Q: The target is an SCP2 domain-containing protein from Alphaproteobacteria.

Target sequence: MTLRSLADLVNDDVALVRRGRYLSTSFIVGIGKDDWLVTVENGKIADVKTPPPLMASSAFAIRASKSVWDALWKPFPAPGYHDIFAMTKSGEMTIDGDLYPMMANLQYLKDILAAPRGNS

Starting minibinder: EYHFPFLDGDTLGPRQIQNFKDLVDLVMSKIRKSKKDNPEILKEAEDLEKQGERVAKRAEKGDLSEEEKEAARKEMRRILSRLFELLKQ

Here is the predicted structure of the unmutated complex.
Amino acid sequence: MTLRSLADLVNDDVALVRRGRYLSTSFIVGIGKDDWLVTVENGKIADVKTPPPLMASSAFAIRASKSVWDALWKPFPAPGYHDIFAMTKSGEMTIDGDLYPMMANLQYLKDILAAPRGNS
Amino acid sequence: EYHFPFLDGDTLGPRQIQNFKDLVDLVMSKIRKSKKDNPEILKEAEDLEKQGERVAKRAEKGDLSEEEKEAARKEMRRILSRLFELLKQ
Repeated sequence: MTLRSLADLVNDDVALVRRGRYLSTSFIVGIGKDDWLVTVENGKIADVKTPPPLMASSAFAIRASKSVWDALWKPFPAPGYHDIFAMTKSGEMTIDGDLYPMMANLQYLKDILAAPRGNS
Repeated sequence: EYHFPFLDGDTLGPRQIQNFKDLVDLVMSKIRKSKKDNPEILKEAEDLEKQGERVAKRAEKGDLSEEEKEAARKEMRRILSRLFELLKQ
């Protein structure tokens, strides 16, 4: 599973887009050695790029190994891998940068990052 | 200044309680790293963490009245706001 389908998975979910409609930001998702730049505009995924463009900026970054992301994205994740914050508490995932956009839109961000779970 | 939409409204369920605990843990991790040489900030943050543990434990029992739920949400907002202010100092 990769983030290439994220826009399709998120942008067709009207309720999810509406829930994030006041959020416009960009952030890094680090999957092993590969960084992905995700850009959100008013709750829609506007762009997903890997690698991030040269000189691109982001508000925050969420990083883990590929196997940790794969565990989160299983249809029925094991306990401890069902939620990004269970993995930040265990140290398997890190979040760095400006925490406020994430804190203000926590449920939206949890939902979009879990969206690949249902897609095979 | 700091708004936490997941604590708005009239509910206080397991997802909201877990989100609160997750945010407290994250902010405390950042405070311990960036404020390691400021014992006054660390002491206040740790007191707030303990307050957060108590309110979360009370809410997890699931027998709160509507008035008690609103008081718990208000306390959670206060704790998170103050922790975020300490992180920014």

A: Every structure and every effect on binding here is a model's prediction, not a measurement.

Q: The first mutant changes binder leucine 26 to asparagine. On the first helix, this leucine rests against the target's Ile95, Leu99 and Met102. What happens?

A: The predicted effect is negative, and the model cannot place the binder reliably. A polar amide probably suits this greasy patch poorly. The starting design remains the incumbent.

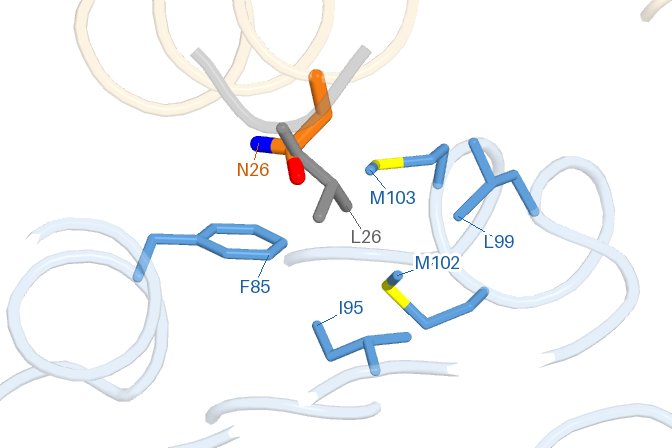
Leucine 26 to asparagine near Ile95, Leu99 and Met102, with the old side chain gray, the new one orange and target residues blue. Throughout, dashed lines are the polar contacts of just the one model drawn; the text follows the consensus of the predictions, so the two can differ.

Q: What about tyrosine 2 to glutamate, in the binder's opening loop, where the ring lies against target Tyr100?

A: The predicted effect is neutral, so the incumbent stays. Glutamate keeps that contact and adds a hydrogen bond to Tyr100, while binder Leu26 loses target Met102. The ring seems dispensable.

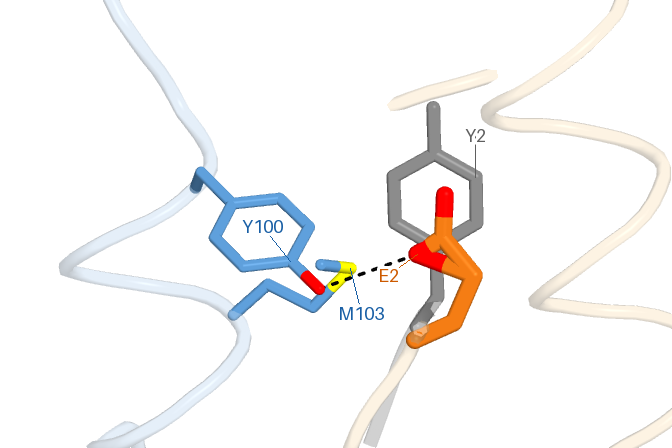
Tyrosine 2 to glutamate, with target Tyr100 and Met103.

Q: Aspartate 22 to alanine? This first-helix aspartate touches target Phe85 and forms a salt bridge with Lys110, close to the like-charged Asp83.

A: The mutant is about as likely to bind, by the model, and is not kept. Alanine retains only Phe85, and binder Leu26 loses target Met102. Removing an attraction and a repulsion together may cancel out.

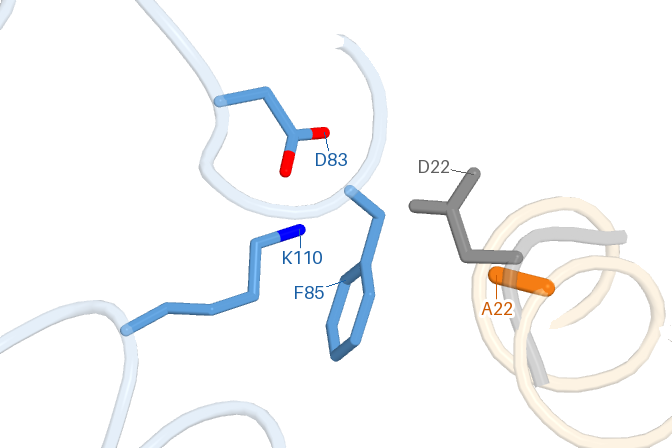
Aspartate 22 to alanine, with target Asp83, Phe85 and Lys110.

Q: And tyrosine 2 to histidine, again beside target Tyr100?

A: This is computed to be neutral, leaving the incumbent in place. The smaller ring still meets Tyr100, apparently an adequate stand-in, though binder Leu26 loses target Ile95.

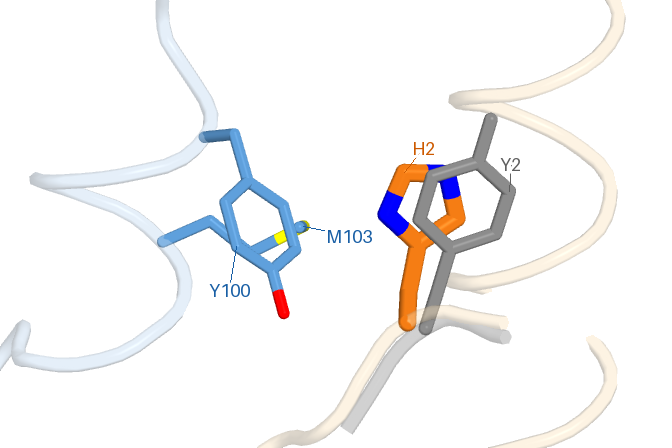
Tyrosine 2 to histidine, with target Tyr100 and Met103.

Q: Serine 34, on the first helix, has no lasting target contact. What does serine 34 to alanine do?

A: Essentially nothing changes in the prediction, and the incumbent stands. Alanine makes no lasting contact either, which probably explains it.

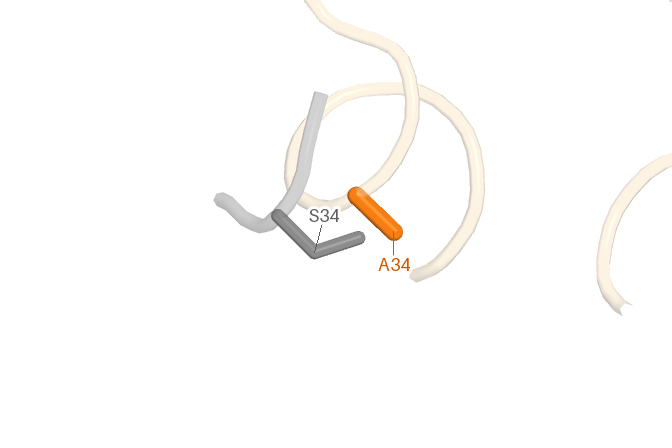
Serine 34 to alanine, with no target residue close enough to draw.

Q: How does tyrosine 2 to arginine fare, replacing the ring against target Tyr100?

A: Again the predicted effect is neutral, and it is not adopted. Arginine only grazes target Tyr100 and Met103, suggesting that this side chain contributes little.

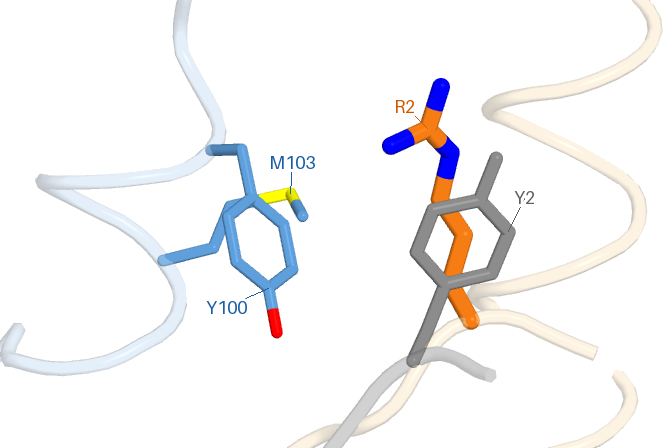
Tyrosine 2 to arginine, with target Tyr100 and Met103.

Q: Next is asparagine 19 to lysine. From the first helix, the asparagine touches target Leu106 and hydrogen-bonds to Lys110.

A: The mutant is less likely to bind, by the model, and is dropped. No dependable binding arrangement emerges. Lysine cannot accept that hydrogen bond and may repel Lys110.

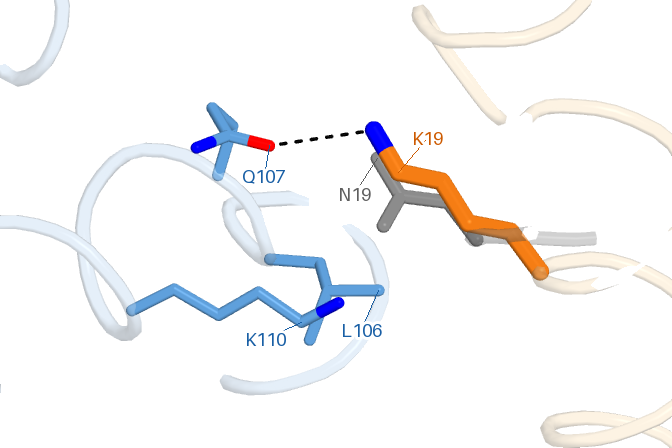
Asparagine 19 to lysine, with target Leu106, Gln107 and Lys110.

Q: What of leucine 87 to tyrosine, on the third helix, where the leucine just brushes target Leu99?

A: It is computed to be strongly favorable, and this mutant becomes the incumbent. Tyrosine settles against Leu99, while binder Leu26 gives up that contact. The longer aromatic side chain probably covers hydrophobic surface that leucine could hardly reach.

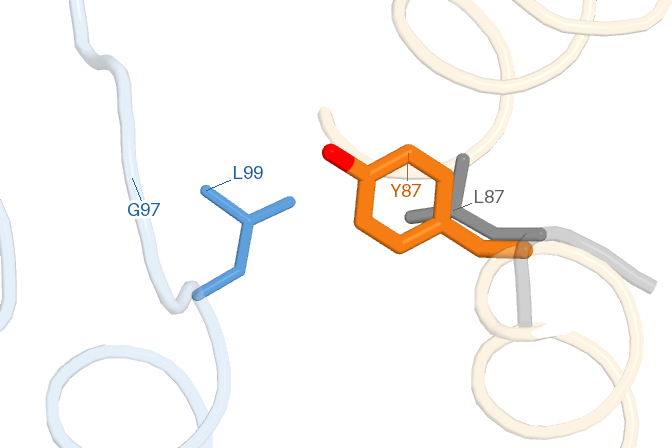
Leucine 87 to tyrosine, with target Gly97 and Leu99.

Q: With Tyr87 in place, what about valine 27 to glutamate? This first-helix valine sits against target Met103.

A: The predicted effect is strongly negative, so Val27 stays. The model finds no trustworthy placement, plausibly because burying a charge against methionine is costly.

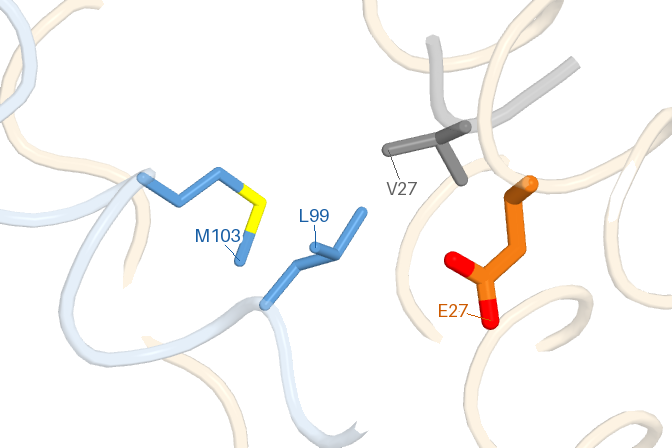
Valine 27 to glutamate, with target Leu99 and Met103.

Q: Aspartate 22 to glutamate, at the position beside target Asp83, Phe85 and Lys110?

A: Computed to be neutral, it is not retained. Glutamate preserves the packing, salt bridge and nearby like charge, probably leaving the same balance. Binder Pro5 gains target Tyr22, while binder Asn19 loses its hydrogen bond to Lys110.

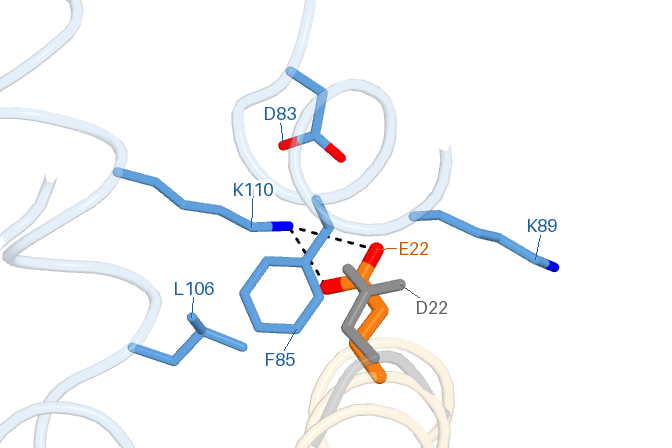
Aspartate 22 to glutamate, with target Asp83, Phe85 and Lys110.

Q: And phenylalanine 4 to tyrosine, where the opening loop leans on target Met103?

A: By the model, binding is about equally likely, so the incumbent holds. The ring still meets Met103, and the added hydroxyl appears to matter little.

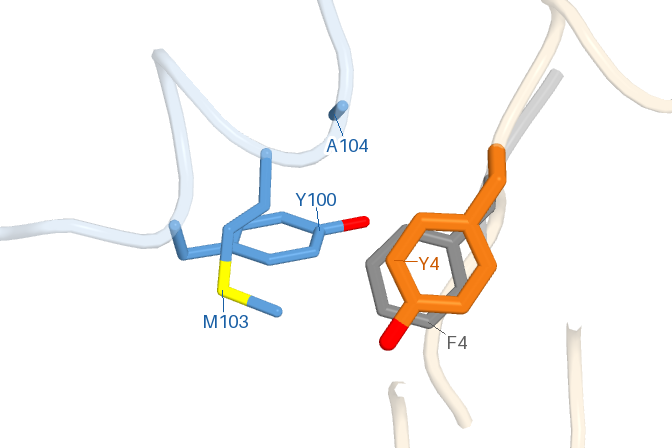
Phenylalanine 4 to tyrosine, with target Tyr100, Met103 and Ala104.

Q: Arginine 15, on the first helix, touches target Gln107 and lies near the like-charged Arg19. What comes of arginine 15 to tryptophan?

A: The substitution is computed to be unfavorable and is discarded. Tryptophan keeps Gln107, even hydrogen-bonding to it, and removes the like charge, so the contacts do not explain the decline.

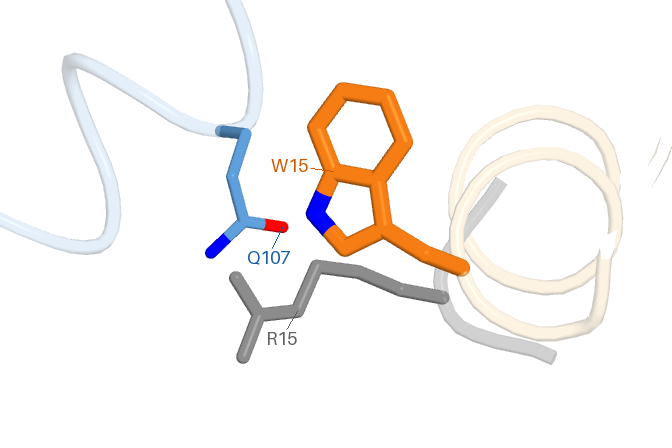
Arginine 15 to tryptophan, with target Gln107.

Q: Glutamate 53 to glutamine, on the second helix, with no stable target contact?

A: Its predicted effect is neutral, and the incumbent is unchanged. Glutamine also stays off the target, so this charge seems unimportant.

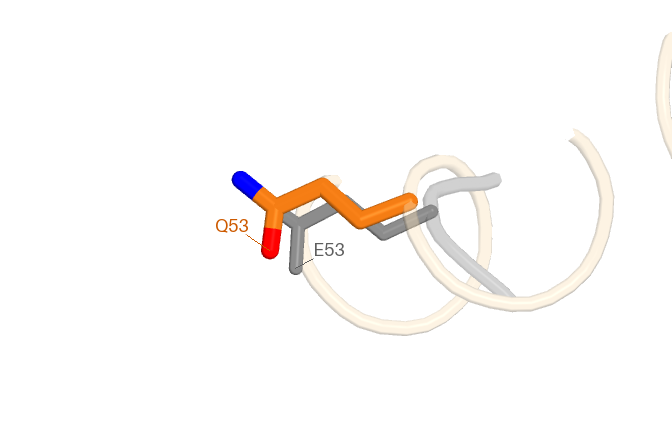
Glutamate 53 to glutamine, with no target residue close enough to draw.

Q: What about arginine 15 to histidine, next to target Gln107 and Arg19?

A: The model makes this mutant less likely to bind, so arginine stays. Histidine holds no steady contact. Binder Asn19 also loses its hydrogen bond to target Gln107, Leu26 loses target Phe85, and Lys30 loses target Leu99. Given the tryptophan result, rigid rings may fit poorly here.

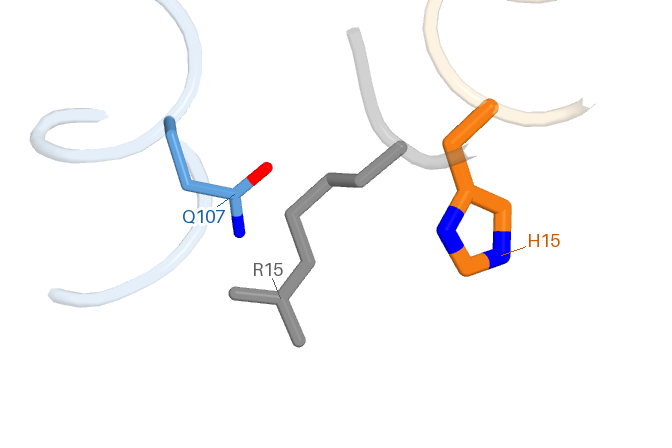
Arginine 15 to histidine, with target Gln107.

Q: Now leucine 23 to threonine. This first-helix leucine spans target Met103 and Leu106.

A: The predicted effect is negative, and it is set aside. Threonine retains only Met103, probably being too short and polar to fill the site. The loop's contacts shift too: binder Phe4 trades target Met103 for Ala104, and His3 and Pro5 meet target Tyr22.

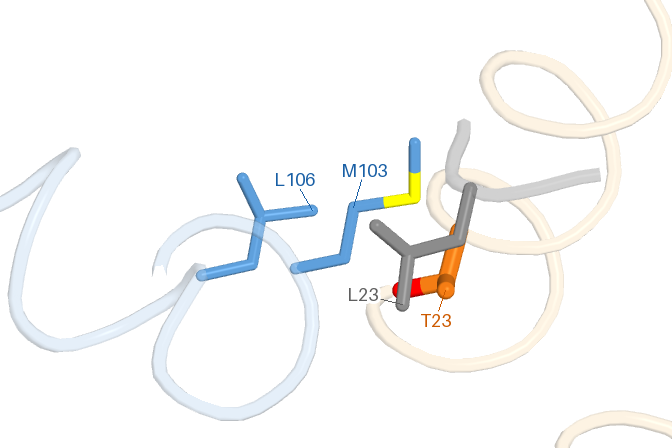
Leucine 23 to threonine, with target Met103 and Leu106.

Q: In the incumbent, Leu26 touches target Phe85 and Met102. How does leucine 26 to phenylalanine do?

A: It is computed to be favorable, and joins Tyr87 in a new incumbent. Phenylalanine keeps both contacts and reaches target Ile95 and Leu99, while binder His3 and Pro5 gain target Tyr22. Together with the asparagine result, this suggests the patch rewards hydrophobic bulk.

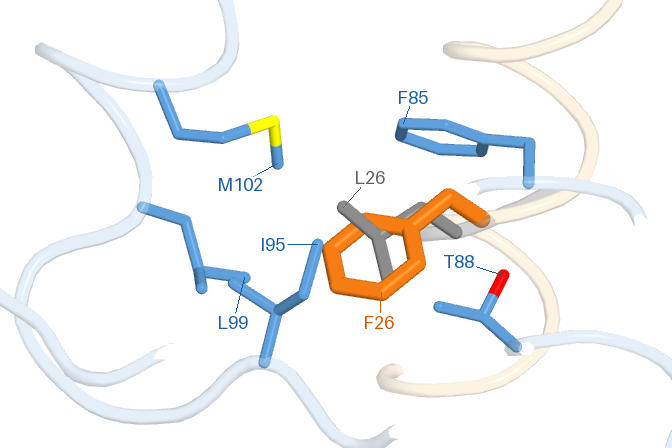
Leucine 26 to phenylalanine, with target Phe85, Thr88, Ile95, Leu99 and Met102.

Q: Arginine 15 to glutamine? The arginine now touches target Gln107 and forms a salt bridge with Asp111.

A: The predicted effect is neutral, so it is not carried forward. Glutamine loses the salt bridge but stays against Gln107 and hydrogen-bonds to it. A flexible polar side chain may suffice, though the rings were tried on an earlier incumbent.

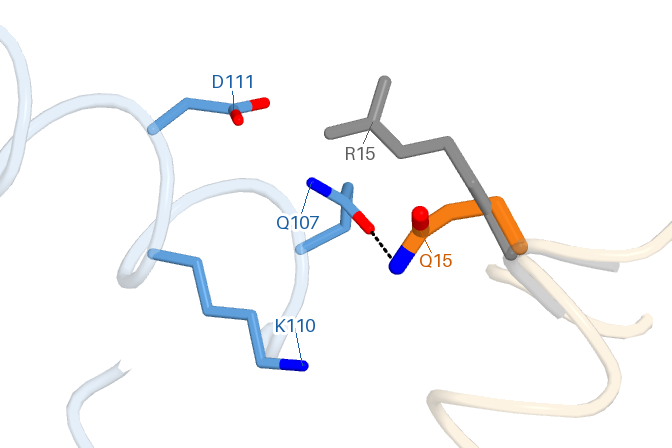
Arginine 15 to glutamine, with target Gln107, Lys110 and Asp111.

Q: What about proline 5 to histidine, in the opening loop against target Tyr22 and Ala104?

A: This mutant is much more likely to bind, by the model, and takes over as incumbent. Histidine keeps both contacts and adds a backbone-to-backbone hydrogen bond with Ala104. Proline lacks a backbone NH, so supplying one may anchor the loop. Binder Phe6 gains target Leu106 and Phe26 gains Thr88, while His3 loses target Tyr22 and Phe84 loses Leu99.

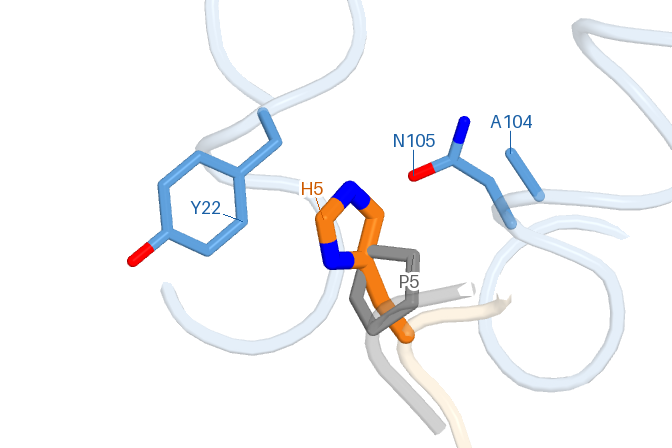
Proline 5 to histidine, with target Tyr22, Ala104 and Asn105.

Q: And leucine 80 to glutamate, on the third helix, in only glancing contact with target Met103?

A: It is computed to be strongly unfavorable and is not kept. Glutamate also just skims Met103, but the loop rearranges. Binder His3 loses its backbone hydrogen bond to target Tyr100, and His5 its packing against target Tyr22 and Ala104. Binder Phe4 meets Ala104 instead, and Leu7 reaches target Arg19 and Tyr22. The charge may disturb the binder's own packing, which could support the loop.

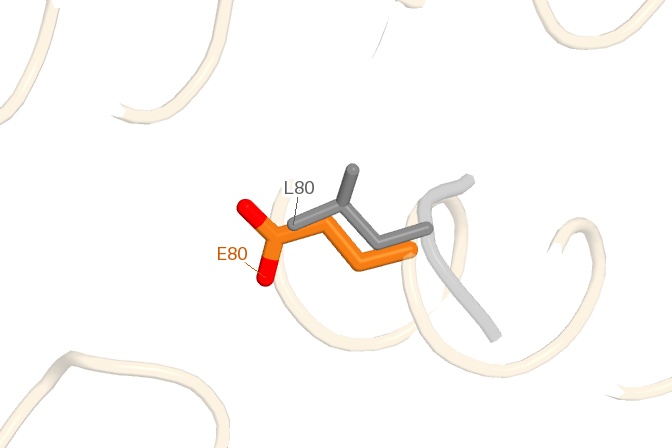
Leucine 80 to glutamate, with no target residue close enough to draw.

Q: Which design is best overall?

A: The one combining leucine 87 to tyrosine, leucine 26 to phenylalanine and proline 5 to histidine. By the model, it is far more likely to bind than the start, and its interface is confidently predicted.

Final sequence: EYHFHFLDGDTLGPRQIQNFKDLVDFVMSKIRKSKKDNPEILKEAEDLEKQGERVAKRAEKGDLSEEEKEAARKEMRRILSRLFELYKQ

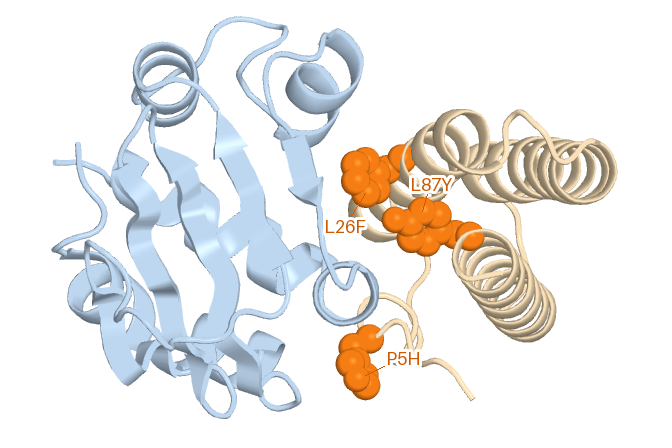
The final complex, with the target pale blue, the binder pale orange and the side chains that differ from the start as orange spheres.

Q: What does this target want from a binder?

A: The predictions favor hydrophobic coverage of the target's Phe85, Ile95, Leu99, Met102, Met103 and Leu106. That means aromatic side chains at binder positions 26 and 87, and nonpolar ones at 23, 27 and 80. They also favor a loop held by backbone hydrogen bonds from binder His3 to target Tyr100 and from His5 to Ala104.

Around that core, they favor asparagine at binder position 19, facing target Lys110, and arginine or glutamine at 15, facing Gln107. Binder Asp25 and Lys30 form salt bridges with target Lys89 and Asp96, though their importance is untested. Positions 2, 4, 22, 34 and 53 tolerate the substitutions tried.

The predictions argue against polar or charged replacements at 23, 26, 27 and 80, lysine at 19, tryptophan or histidine at 15, and keeping proline at 5.